# Fitting a nanobody to the helical face of a toxin

The surface this nanobody covers is mostly helical, with hydrophobic side chains set among charged and polar ones. It belongs to a RelE/StbE family addiction module toxin from Parabacteroides.

Target sequence: MQINWSRKALLQLDIIINQCVDLFGERIAIRFYRQLSDYEKRLSKNPLLGPPEPLLQNRKRNYRGLIIHDHFKLIYYITNKGIIQIADMWDTRREPAKLAKRIK

Starting nanobody: DVQLQASGGGSVQAGGSLRLSCVASQNGSYIVAFGWYRQVPGSQRERVALIIDRTTTYAGSVEGRFTISRDNAKNSIYLQMNNLKPEDSAVYYCRARDDGEYWGQGTQVTVSS

Co-folded model of the target and the binder:
Amino acid sequence: MQINWSRKALLQLDIIINQCVDLFGERIAIRFYRQLSDYEKRLSKNPLLGPPEPLLQNRKRNYRGLIIHDHFKLIYYITNKGIIQIADMWDTRREPAKLAKRIK
Amino acid sequence: DVQLQASGGGSVQAGGSLRLSCVASQNGSYIVAFGWYRQVPGSQRERVALIIDRTTTYAGSVEGRFTISRDNAKNSIYLQMNNLKPEDSAVYYCRARDDGEYWGQGTQVTVSS
């Protein structure tokens, strides 16, 4: 199934990669990117891999959350055309109410 | 082994621009990350710019002035350097970061006031 990344999700990925380079160095940042790429492939083959996202219940879209690293989660939904839409990349250590504000 | 060749250095007045190029030879595999580094004599090499797939990061001293880019068909990366300052004078090196670590030969950049 095709995967599409929203602009918000891509901007968040840029932020996370830059933070990883600054805190842990480029080798760890590259390893994180490879882990993300592997999860993206797995999600493409199994679109229901992430369970329904509890913080985004009662939304027009059925959001799902897939943990791709210790505390990073892909927030996504499946469109009526069968496309996986990555809506956000979320750090689960942040206050949960902030996720609800970022996603409609 | 991947061999890297940096080029495009030279002398320029402050405020000027240069474009560095780096070509990776003899590797058909996708290289996930490339970087540009610089060194003045007597100092350690410092990272100037890094590109991981499409995500770029810059040293604070060059942000807004330098742009890293890549051409995946040619296994090549570029560094567009605008508004150059004398403190940007250094030998510039490119690096391919994949399962191995590969360095290019340096290219001298000299910025005069």
């Amino acid at each position: 199934m095709q995967i599409n990344w929203s602009r918000k999700a891509l901007l968040q990925l840029d932020i996370i990669i830059n933070q990883c380079v600054d805190l842990f160095g480029e080798r760890i940042a590259i390893r994180f990117y490879r882990q993300l790429s592997d999860y993206e492939k797995r999600l493409s083959k199994n679109p229901l891999l992430g369970p329904p996202e509890p913080l985004l219940q009662n939304r027009k879209r059925n959001y799902r959350g897939l943990i791709i690293h210790d505390h990073f989660k892909l927030i996504y939904y499946i469109t009526n055309k069968g496309i996986i839409q990555i809506a956000d990349m979320w750090d689960t250590r942040r206050e949960p109410a902030k996720l609800a504000k970022r996603i409609k | 082994d991947v061999q890297l060749q940096a080029s495009g250095g030279g002398s320029v007045q402050a405020g000027g621009s240069l474009r560095l190029s780096c070509v990776a030879s003899q590797n058909g595999s996708y290289i996930v990350a490339f970087g540009w580094y610089r060194q003045v004599p007597g100092s350690q090499r410092e990272r100037v710019a890094l590109i991981i797939d499409r995500t770029t990061t810059y040293a604070g001293s060059v942000e807004g002035r330098f742009t890293i880019s890549r051409d995946n068909a040619k296994n090549s990366i570029y560094l567009q350097m605008n508004n150059l300052k004398p403190e940007d004078s250094a030998v510039y090196y490119c690096r391919a970061r994949d399962d191995g670590e590969y360095w290019g030969q340096g290219t001298q950049v000299t910025v005069s006031s």

Every structure and binding outcome here is computed rather than measured. Numbering runs sequentially along each chain, without an antibody scheme, and residues are the nanobody's unless assigned to the target. Each design mutates the baseline, the best design so far, beginning with the starting nanobody.

## CDR2 and its neighbours on the helices

Q: Val32 in CDR1 and Asp53 in CDR2 both rest against target Tyr33, and Asp53 also hydrogen-bonds to it. Claim: Val32Tyr with Asp53Leu is predicted to bind better than the baseline. Agree or disagree?

A: Disagree; predicted binding is far worse. No reliable pose emerges, so contacts cannot explain the loss.

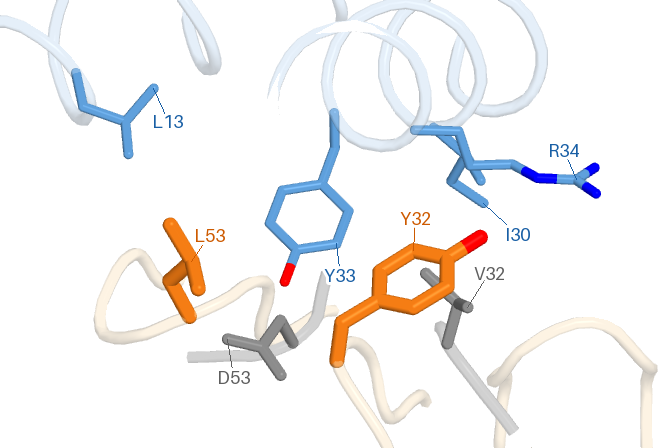
Val32Tyr and Asp53Leu near target Ile30 and Tyr33, with old side chains gray, new ones orange and target residues blue. Here and below, any dashes link polar atoms that lie close in one sampled model; a bond that most other predictions lack is treated as absent in the text.

Q: Ile52 touches target Ala29, Ile30 and Tyr33, while Thr56 makes a backbone hydrogen bond to target Asn18. In what direction, if any, would Ile52Val with Thr56Asn move predicted binding?

A: Sharply downward. Val52 trades target Ala29 for Ile17, Asn56 adds a backbone bond to target Asp14, and Arg54 gains a salt bridge to target Glu40. The smaller valine may fill the hydrophobic patch poorly, though either mutation could be responsible.

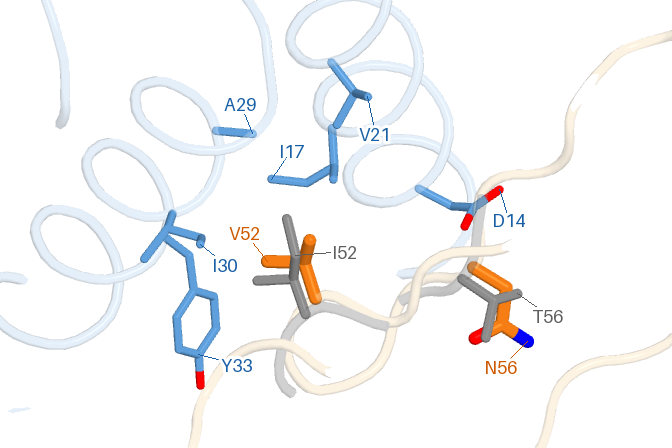
Ile52Val and Thr56Asn with target Asp14, Ile17, Ala29, Ile30 and Tyr33.

Q: Arg54 grazes target Leu10, and Thr57 hydrogen-bonds to target Asn18 and touches target Val21. Would Arg54Phe with Thr57Val be predicted to bind better or worse than the baseline?

A: Better, and both mutations enter the baseline. Phe54 finds no lasting contact, while Val57 lies against target Asn18 and Val21. A methyl in place of threonine's hydroxyl may suit that partly nonpolar spot, but the two effects are not separated.

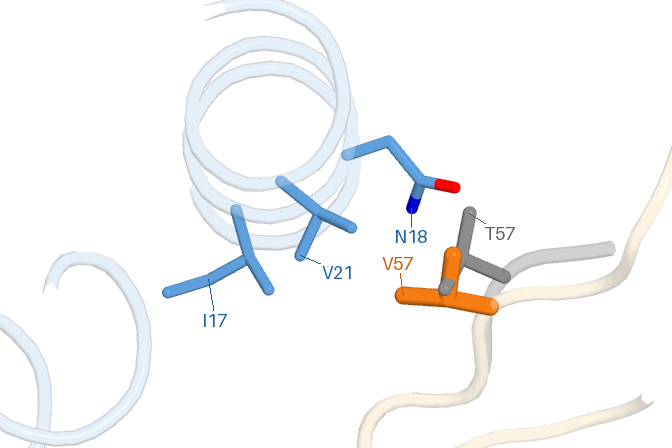
Thr57Val beside target Ile17, Asn18 and Val21.

Q: Thr55 sits against target Asp14 and Ile17. Claim: Thr55Ser improves predicted binding. Agree or disagree?

A: Disagree; the prediction is about equal, and Thr55 stays. Ser55 keeps only the contact with target Ile17, suggesting that threonine's methyl adds little.

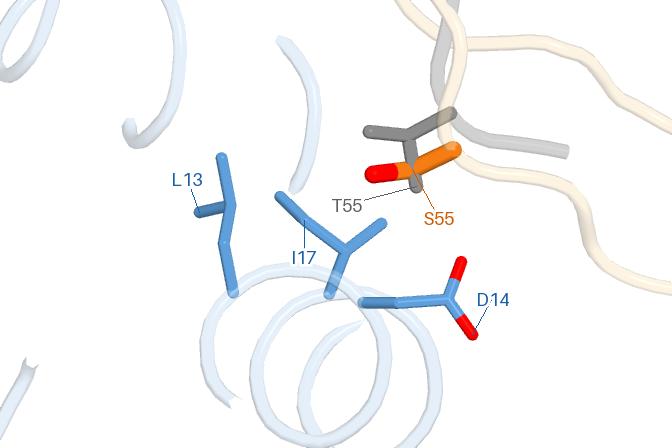
Thr55Ser beside target Leu13, Asp14 and Ile17.

Q: Ala33 in CDR1 and Arg97 in CDR3 both touch target Ile30, and Arg97 forms a salt bridge with target Glu26. Which way, if any, would Ala33Leu with Arg97Gln move modelled binding?

A: Far downward. Both new residues still reach target Ile30, but that salt bridge disappears and Ile52 loses target Ala29 and Ile30. Lost charge, crowding by leucine or both may outweigh a new bridge from Arg95 to target Glu26.

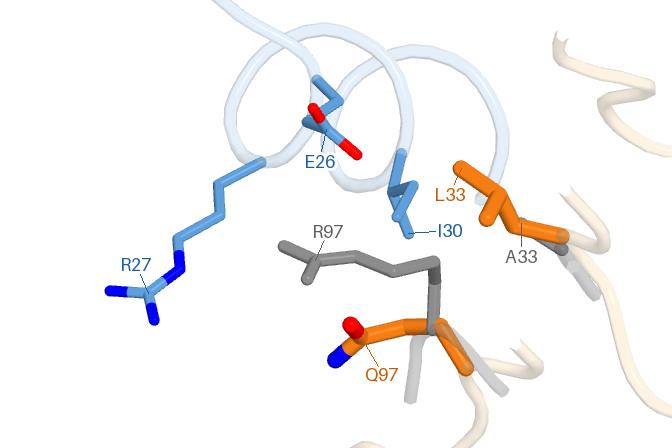
Ala33Leu and Arg97Gln near target Glu26, Arg27 and Ile30.

Q: Thr56 meets target Asn18 through a backbone hydrogen bond. Would Thr56Asn alone be expected to bind better or worse than the baseline?

A: Worse. The bond survives, so the contacts offer no explanation. Threonine's branched side chain may help hold the local backbone in shape.

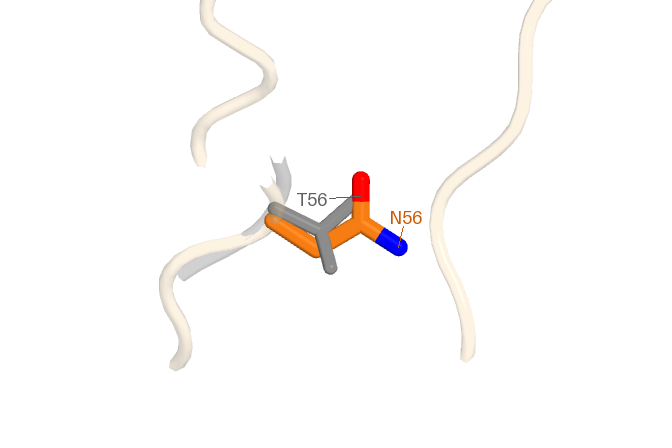
Thr56Asn, with no target residue close enough to be drawn.

Q: Next to Thr56 and its backbone bond, Val57 touches target Asn18 and Val21. Claim: Thr56Phe with Val57Thr makes a better predicted binder. Agree or disagree?

A: Disagree; it is predicted to bind much worse. Thr57 hydrogen-bonds to target Asn18 but loses target Val21. Phe56 adds a backbone bond to target Asp14, and Phe54 reaches target Leu10, Leu13 and Tyr33. These gains apparently cannot make up for losing Thr56, Val57 or both.

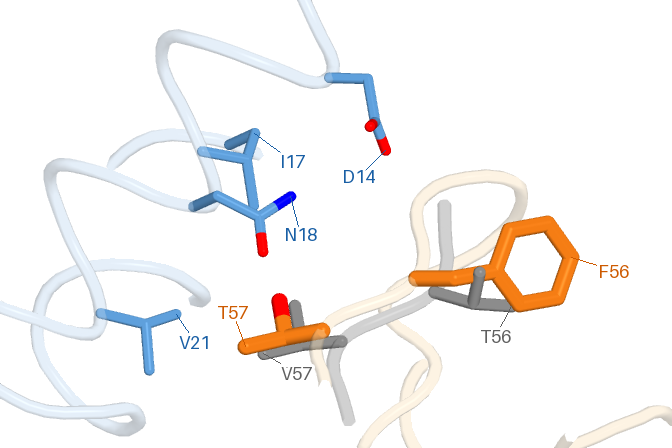
Thr56Phe and Val57Thr with target Asp14, Ile17, Asn18 and Val21.

Q: Ile52 nestles among target Ala29, Ile30 and Tyr33. In what direction, if any, would Ile52Pro move computed binding?

A: Steeply downward, leaving no dependable pose. Proline has less reach and no backbone amide hydrogen, so it may both underfill the patch and distort the start of CDR2.

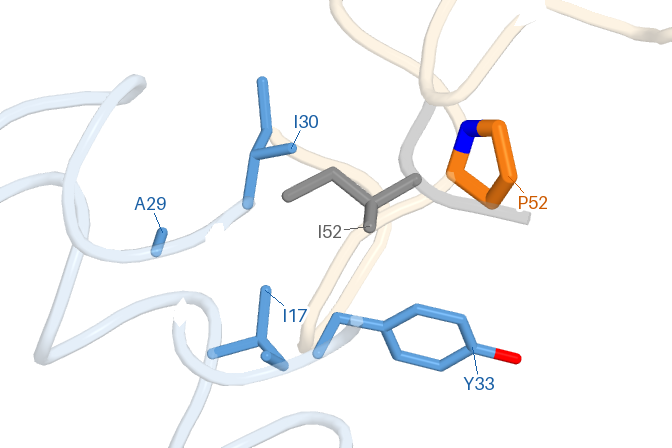
Ile52Pro laid onto the earlier design's pose, near target Ile17, Ala29, Ile30 and Tyr33.

## The aspartates near target Tyr33 and Arg34

Q: Asp98 in CDR3 only brushes target Arg34. Would Asp98Leu be predicted to bind better or worse than the baseline?

A: Far worse. Leu98 makes equally faint contact, while framework Arg47 shifts its salt bridge from target Glu26 to target Asp22, and Arg95 pairs with target Glu26. A negative charge near the target's arginine may matter even without close contact.

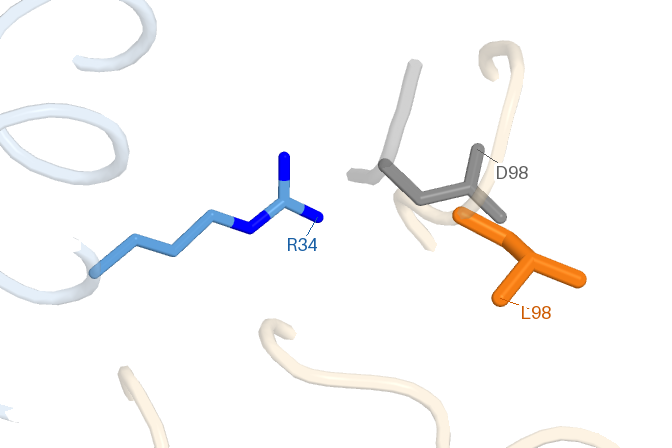
Asp98Leu beside target Arg34.

Q: Asp53 touches and hydrogen-bonds to target Tyr33, while Glu101 in CDR3 has no consistent partner. Claim: Asp53Arg with Glu101Phe improves modelled binding. Agree or disagree?

A: Disagree; modelled binding is far worse. Arg53 keeps both interactions and adds a salt bridge to target Glu40, Phe101 remains unengaged, and Ile52 loses target Ala29. The contacts do not explain so large a drop.

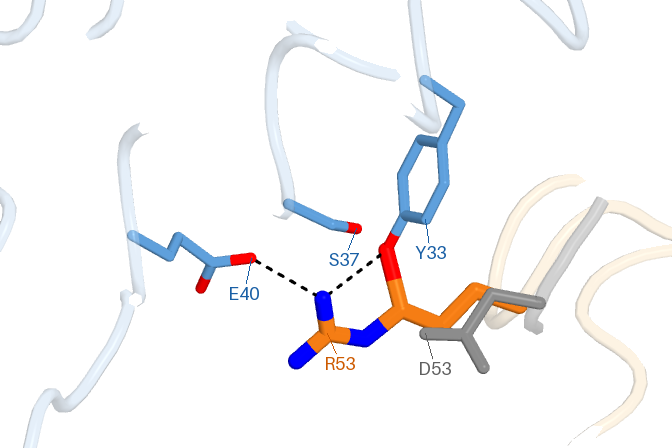
Asp53Arg near target Tyr33, Ser37 and Glu40.

Q: Asp98 lies at the edge of contact with target Arg34. Which way, if any, would the similarly sized Asp98Asn move predicted binding?

A: Strongly downward, although Asn98 gains a backbone hydrogen bond with target Arg34 and Arg95 bridges to target Glu26. Leucine and asparagine both remove the negative charge, which points to charge as the useful property here.

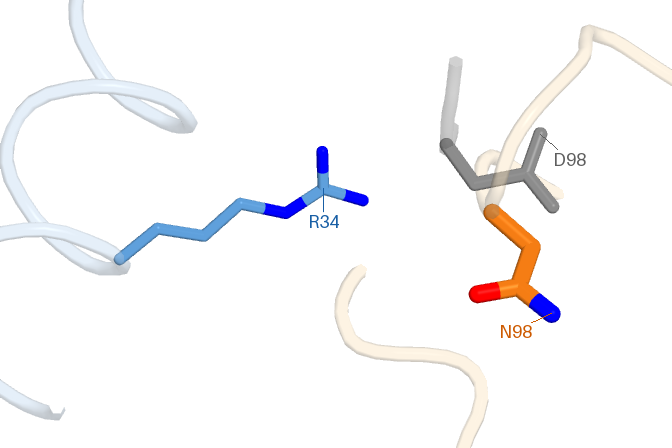
Asp98Asn beside target Arg34.

Q: Asp53 leans on target Tyr33 and hydrogen-bonds to it. Would Asp53Val be expected to bind better or worse than the baseline?

A: Much worse, and the nanobody cannot be placed with confidence. One possibility is that valine, which branches close to the backbone, suits this bend of CDR2 poorly.

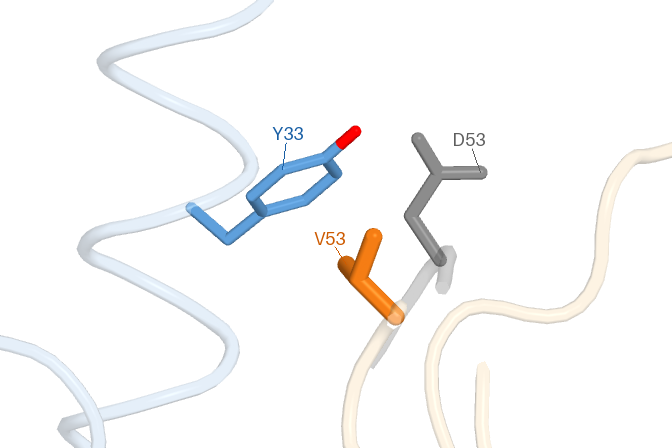
Asp53Val beside target Tyr33.

## Around target Ile17 and across to Glu26

Q: Thr55 contacts target Asp14 and Ile17, and Val57 contacts target Asn18 and Val21. Claim: Thr55Lys with Val57Ser is predicted to bind better. Agree or disagree?

A: Disagree; predicted binding is far worse, with no trustworthy pose to inspect. Lysine may be too long for its site, or serine too small and polar for target Val21.

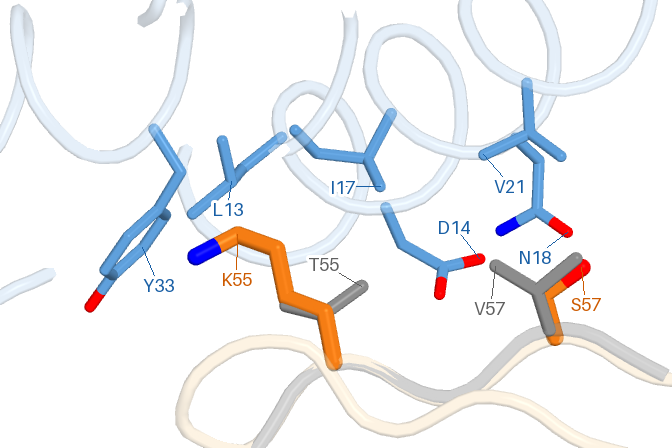
Thr55Lys and Val57Ser laid onto the earlier design's pose, near target Asp14, Ile17, Asn18 and Val21.

Q: Val57 rests on target Asn18 and Val21. In what direction, if any, would Val57Ile move computed binding?

A: Downward. Ile57 keeps both partners, Arg95 gains a salt bridge to target Glu26, and Asp98 gains a backbone bond with target Arg34. These contacts leave the loss unexplained, though the extra carbon may fit awkwardly.

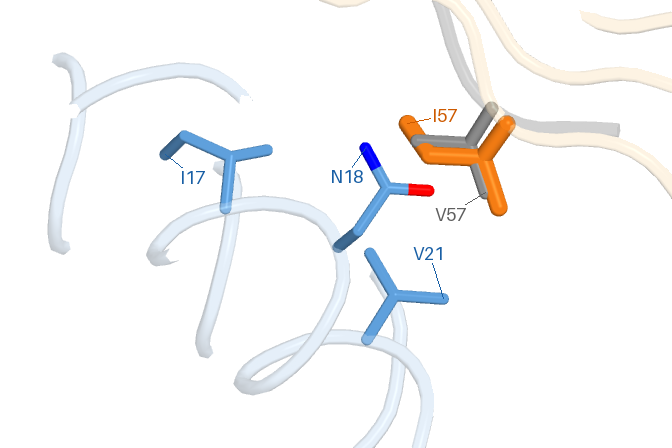
Val57Ile beside target Ile17, Asn18 and Val21.

Q: Ile52 touches target Ala29, Ile30 and Tyr33, while Phe54 has no stable contact. Would Ile52Phe with Phe54Arg be predicted to bind better or worse than the baseline?

A: Better, and both are carried forward. Phe52 covers target Ile17, Ile30 and Tyr33. The restored Arg54 lies along target Trp5, Leu10 and Leu13, makes a backbone hydrogen bond with target Tyr33 and bridges to target Glu40. Asp53 loses its hydrogen bond. Since Arg54 hardly reaches the target in the starting design, the larger ring at 52 may help seat the loop so that arginine can engage.

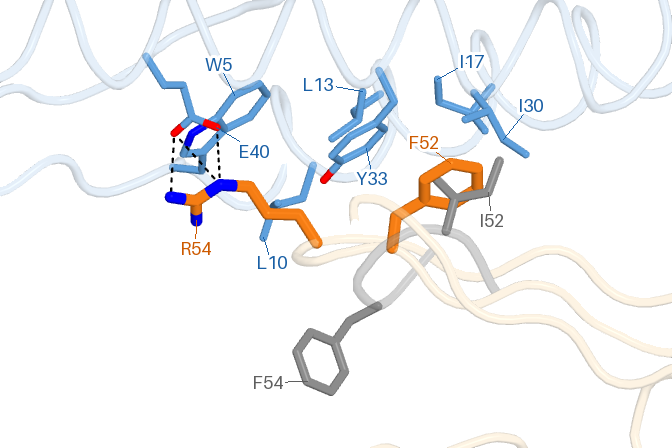
Ile52Phe and Phe54Arg among target Trp5, Leu10, Leu13, Ile17, Ile30, Tyr33 and Glu40.

Q: Leu50 skims target Val21 and Glu26, while Arg97 bridges to target Glu26 and touches target Ile30. Claim: Leu50Ser with Arg97Gln makes a better predicted binder. Agree or disagree?

A: Disagree; it is predicted to bind far worse. Gln97 keeps target Ile30, but target Glu26 loses its salt bridges from positions 47 and 97 and its packing with Tyr37. A hydrogen bond from Ser50 and a bridge from Arg95 seem poor substitutes. Both designs containing Arg97Gln fare badly, although neither isolates it.

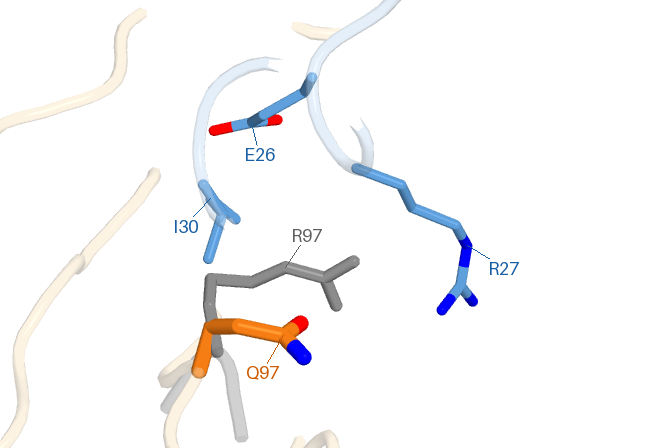
Arg97Gln near target Glu26, Arg27 and Ile30.

Q: Asp53 now makes only glancing contact with target Tyr33 and Ser37. Which way, if any, would Asp53Pro move predicted binding?

A: Upward, and Pro53 joins the baseline. Its ring settles against target Tyr33, a common pairing of proline with an aromatic residue, and may also stiffen the loop. Valine's poor showing on an earlier baseline suggests that shape or context matters beyond simple hydrophobicity.

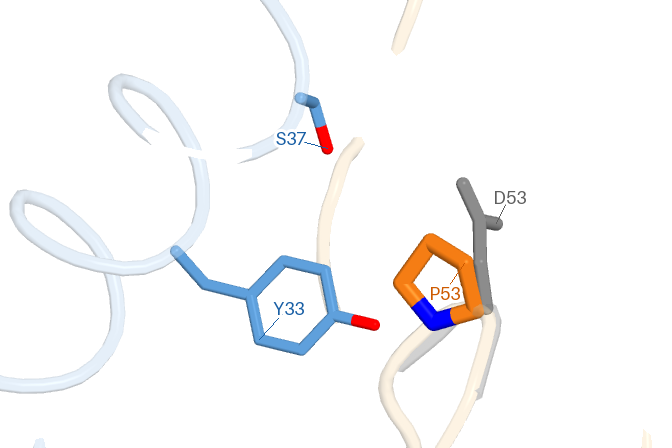
Asp53Pro beside target Tyr33 and Ser37.

Q: Thr55 touches target Asp14 and Ile17, hydrogen-bonding to the former, and Thr56 has its backbone bond to target Asn18. Would Thr55Pro with Thr56Arg be expected to bind better or worse than the baseline?

A: Far worse. Pro55 meets target Leu13, Ile17 and Tyr33 but gives up target Asp14, while Arg56 keeps the backbone bond. The missing hydroxyl at 55 or an altered loop shape from either mutation could be the cause.

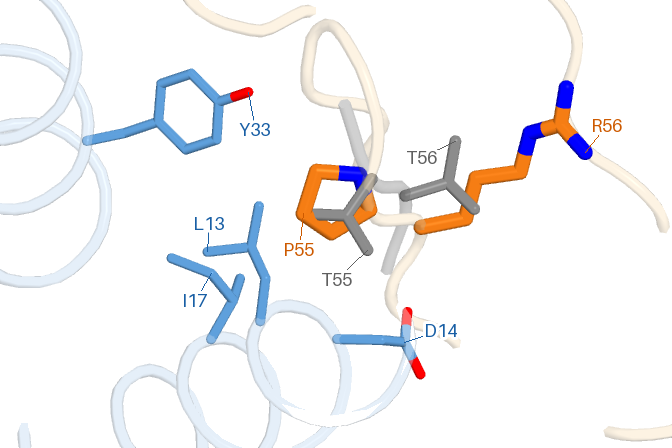
Thr55Pro and Thr56Arg near target Leu13, Asp14, Ile17 and Tyr33.

## The whole interface

The best design overall carries Ile52Phe, Asp53Pro and Thr57Val, with position 54 back at arginine. It is predicted to bind far better than the start, and its interface is modelled with confidence.

Final nanobody: DVQLQASGGGSVQAGGSLRLSCVASQNGSYIVAFGWYRQVPGSQRERVALIFPRTTVYAGSVEGRFTISRDNAKNSIYLQMNNLKPEDSAVYYCRARDDGEYWGQGTQVTVSS

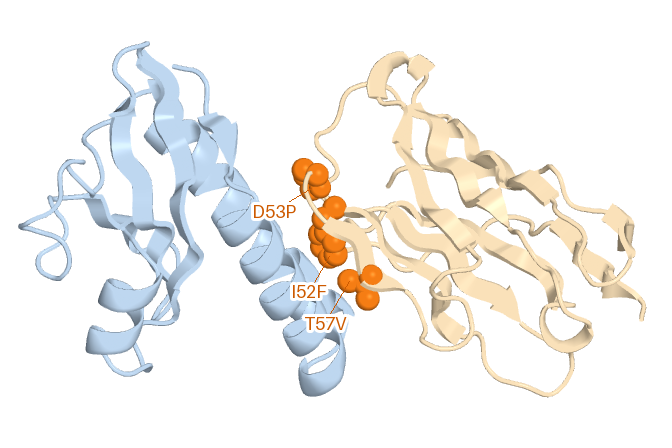
The final complex, with the target pale blue, the nanobody pale orange and side chains that differ from the start as orange spheres.

The predictions favor a CDR2 fitted closely to the target's hydrophobic face. Aromatic Phe52 covers target Ile17, Ile30 and Tyr33, in combination with Arg54, whose long chain crosses nonpolar residues and pairs with target Glu40. Between them, compact Pro53 suits target Tyr33. The predictions also prefer a small hydroxyl side chain at 55, threonine at 56 and valine at 57, against target Val21.

Around this core, they favor complementary charges: Arg47 and Arg97 toward target Glu26, and Asp98 near target Arg34. They argue against neutralizing 98, putting proline at 52 or valine at 53, replacing Thr56 or enlarging Val57. Less certainly, because the evidence comes from paired mutations, they also argue against valine at 52, lysine or proline at 55, and removing the charge of Arg97.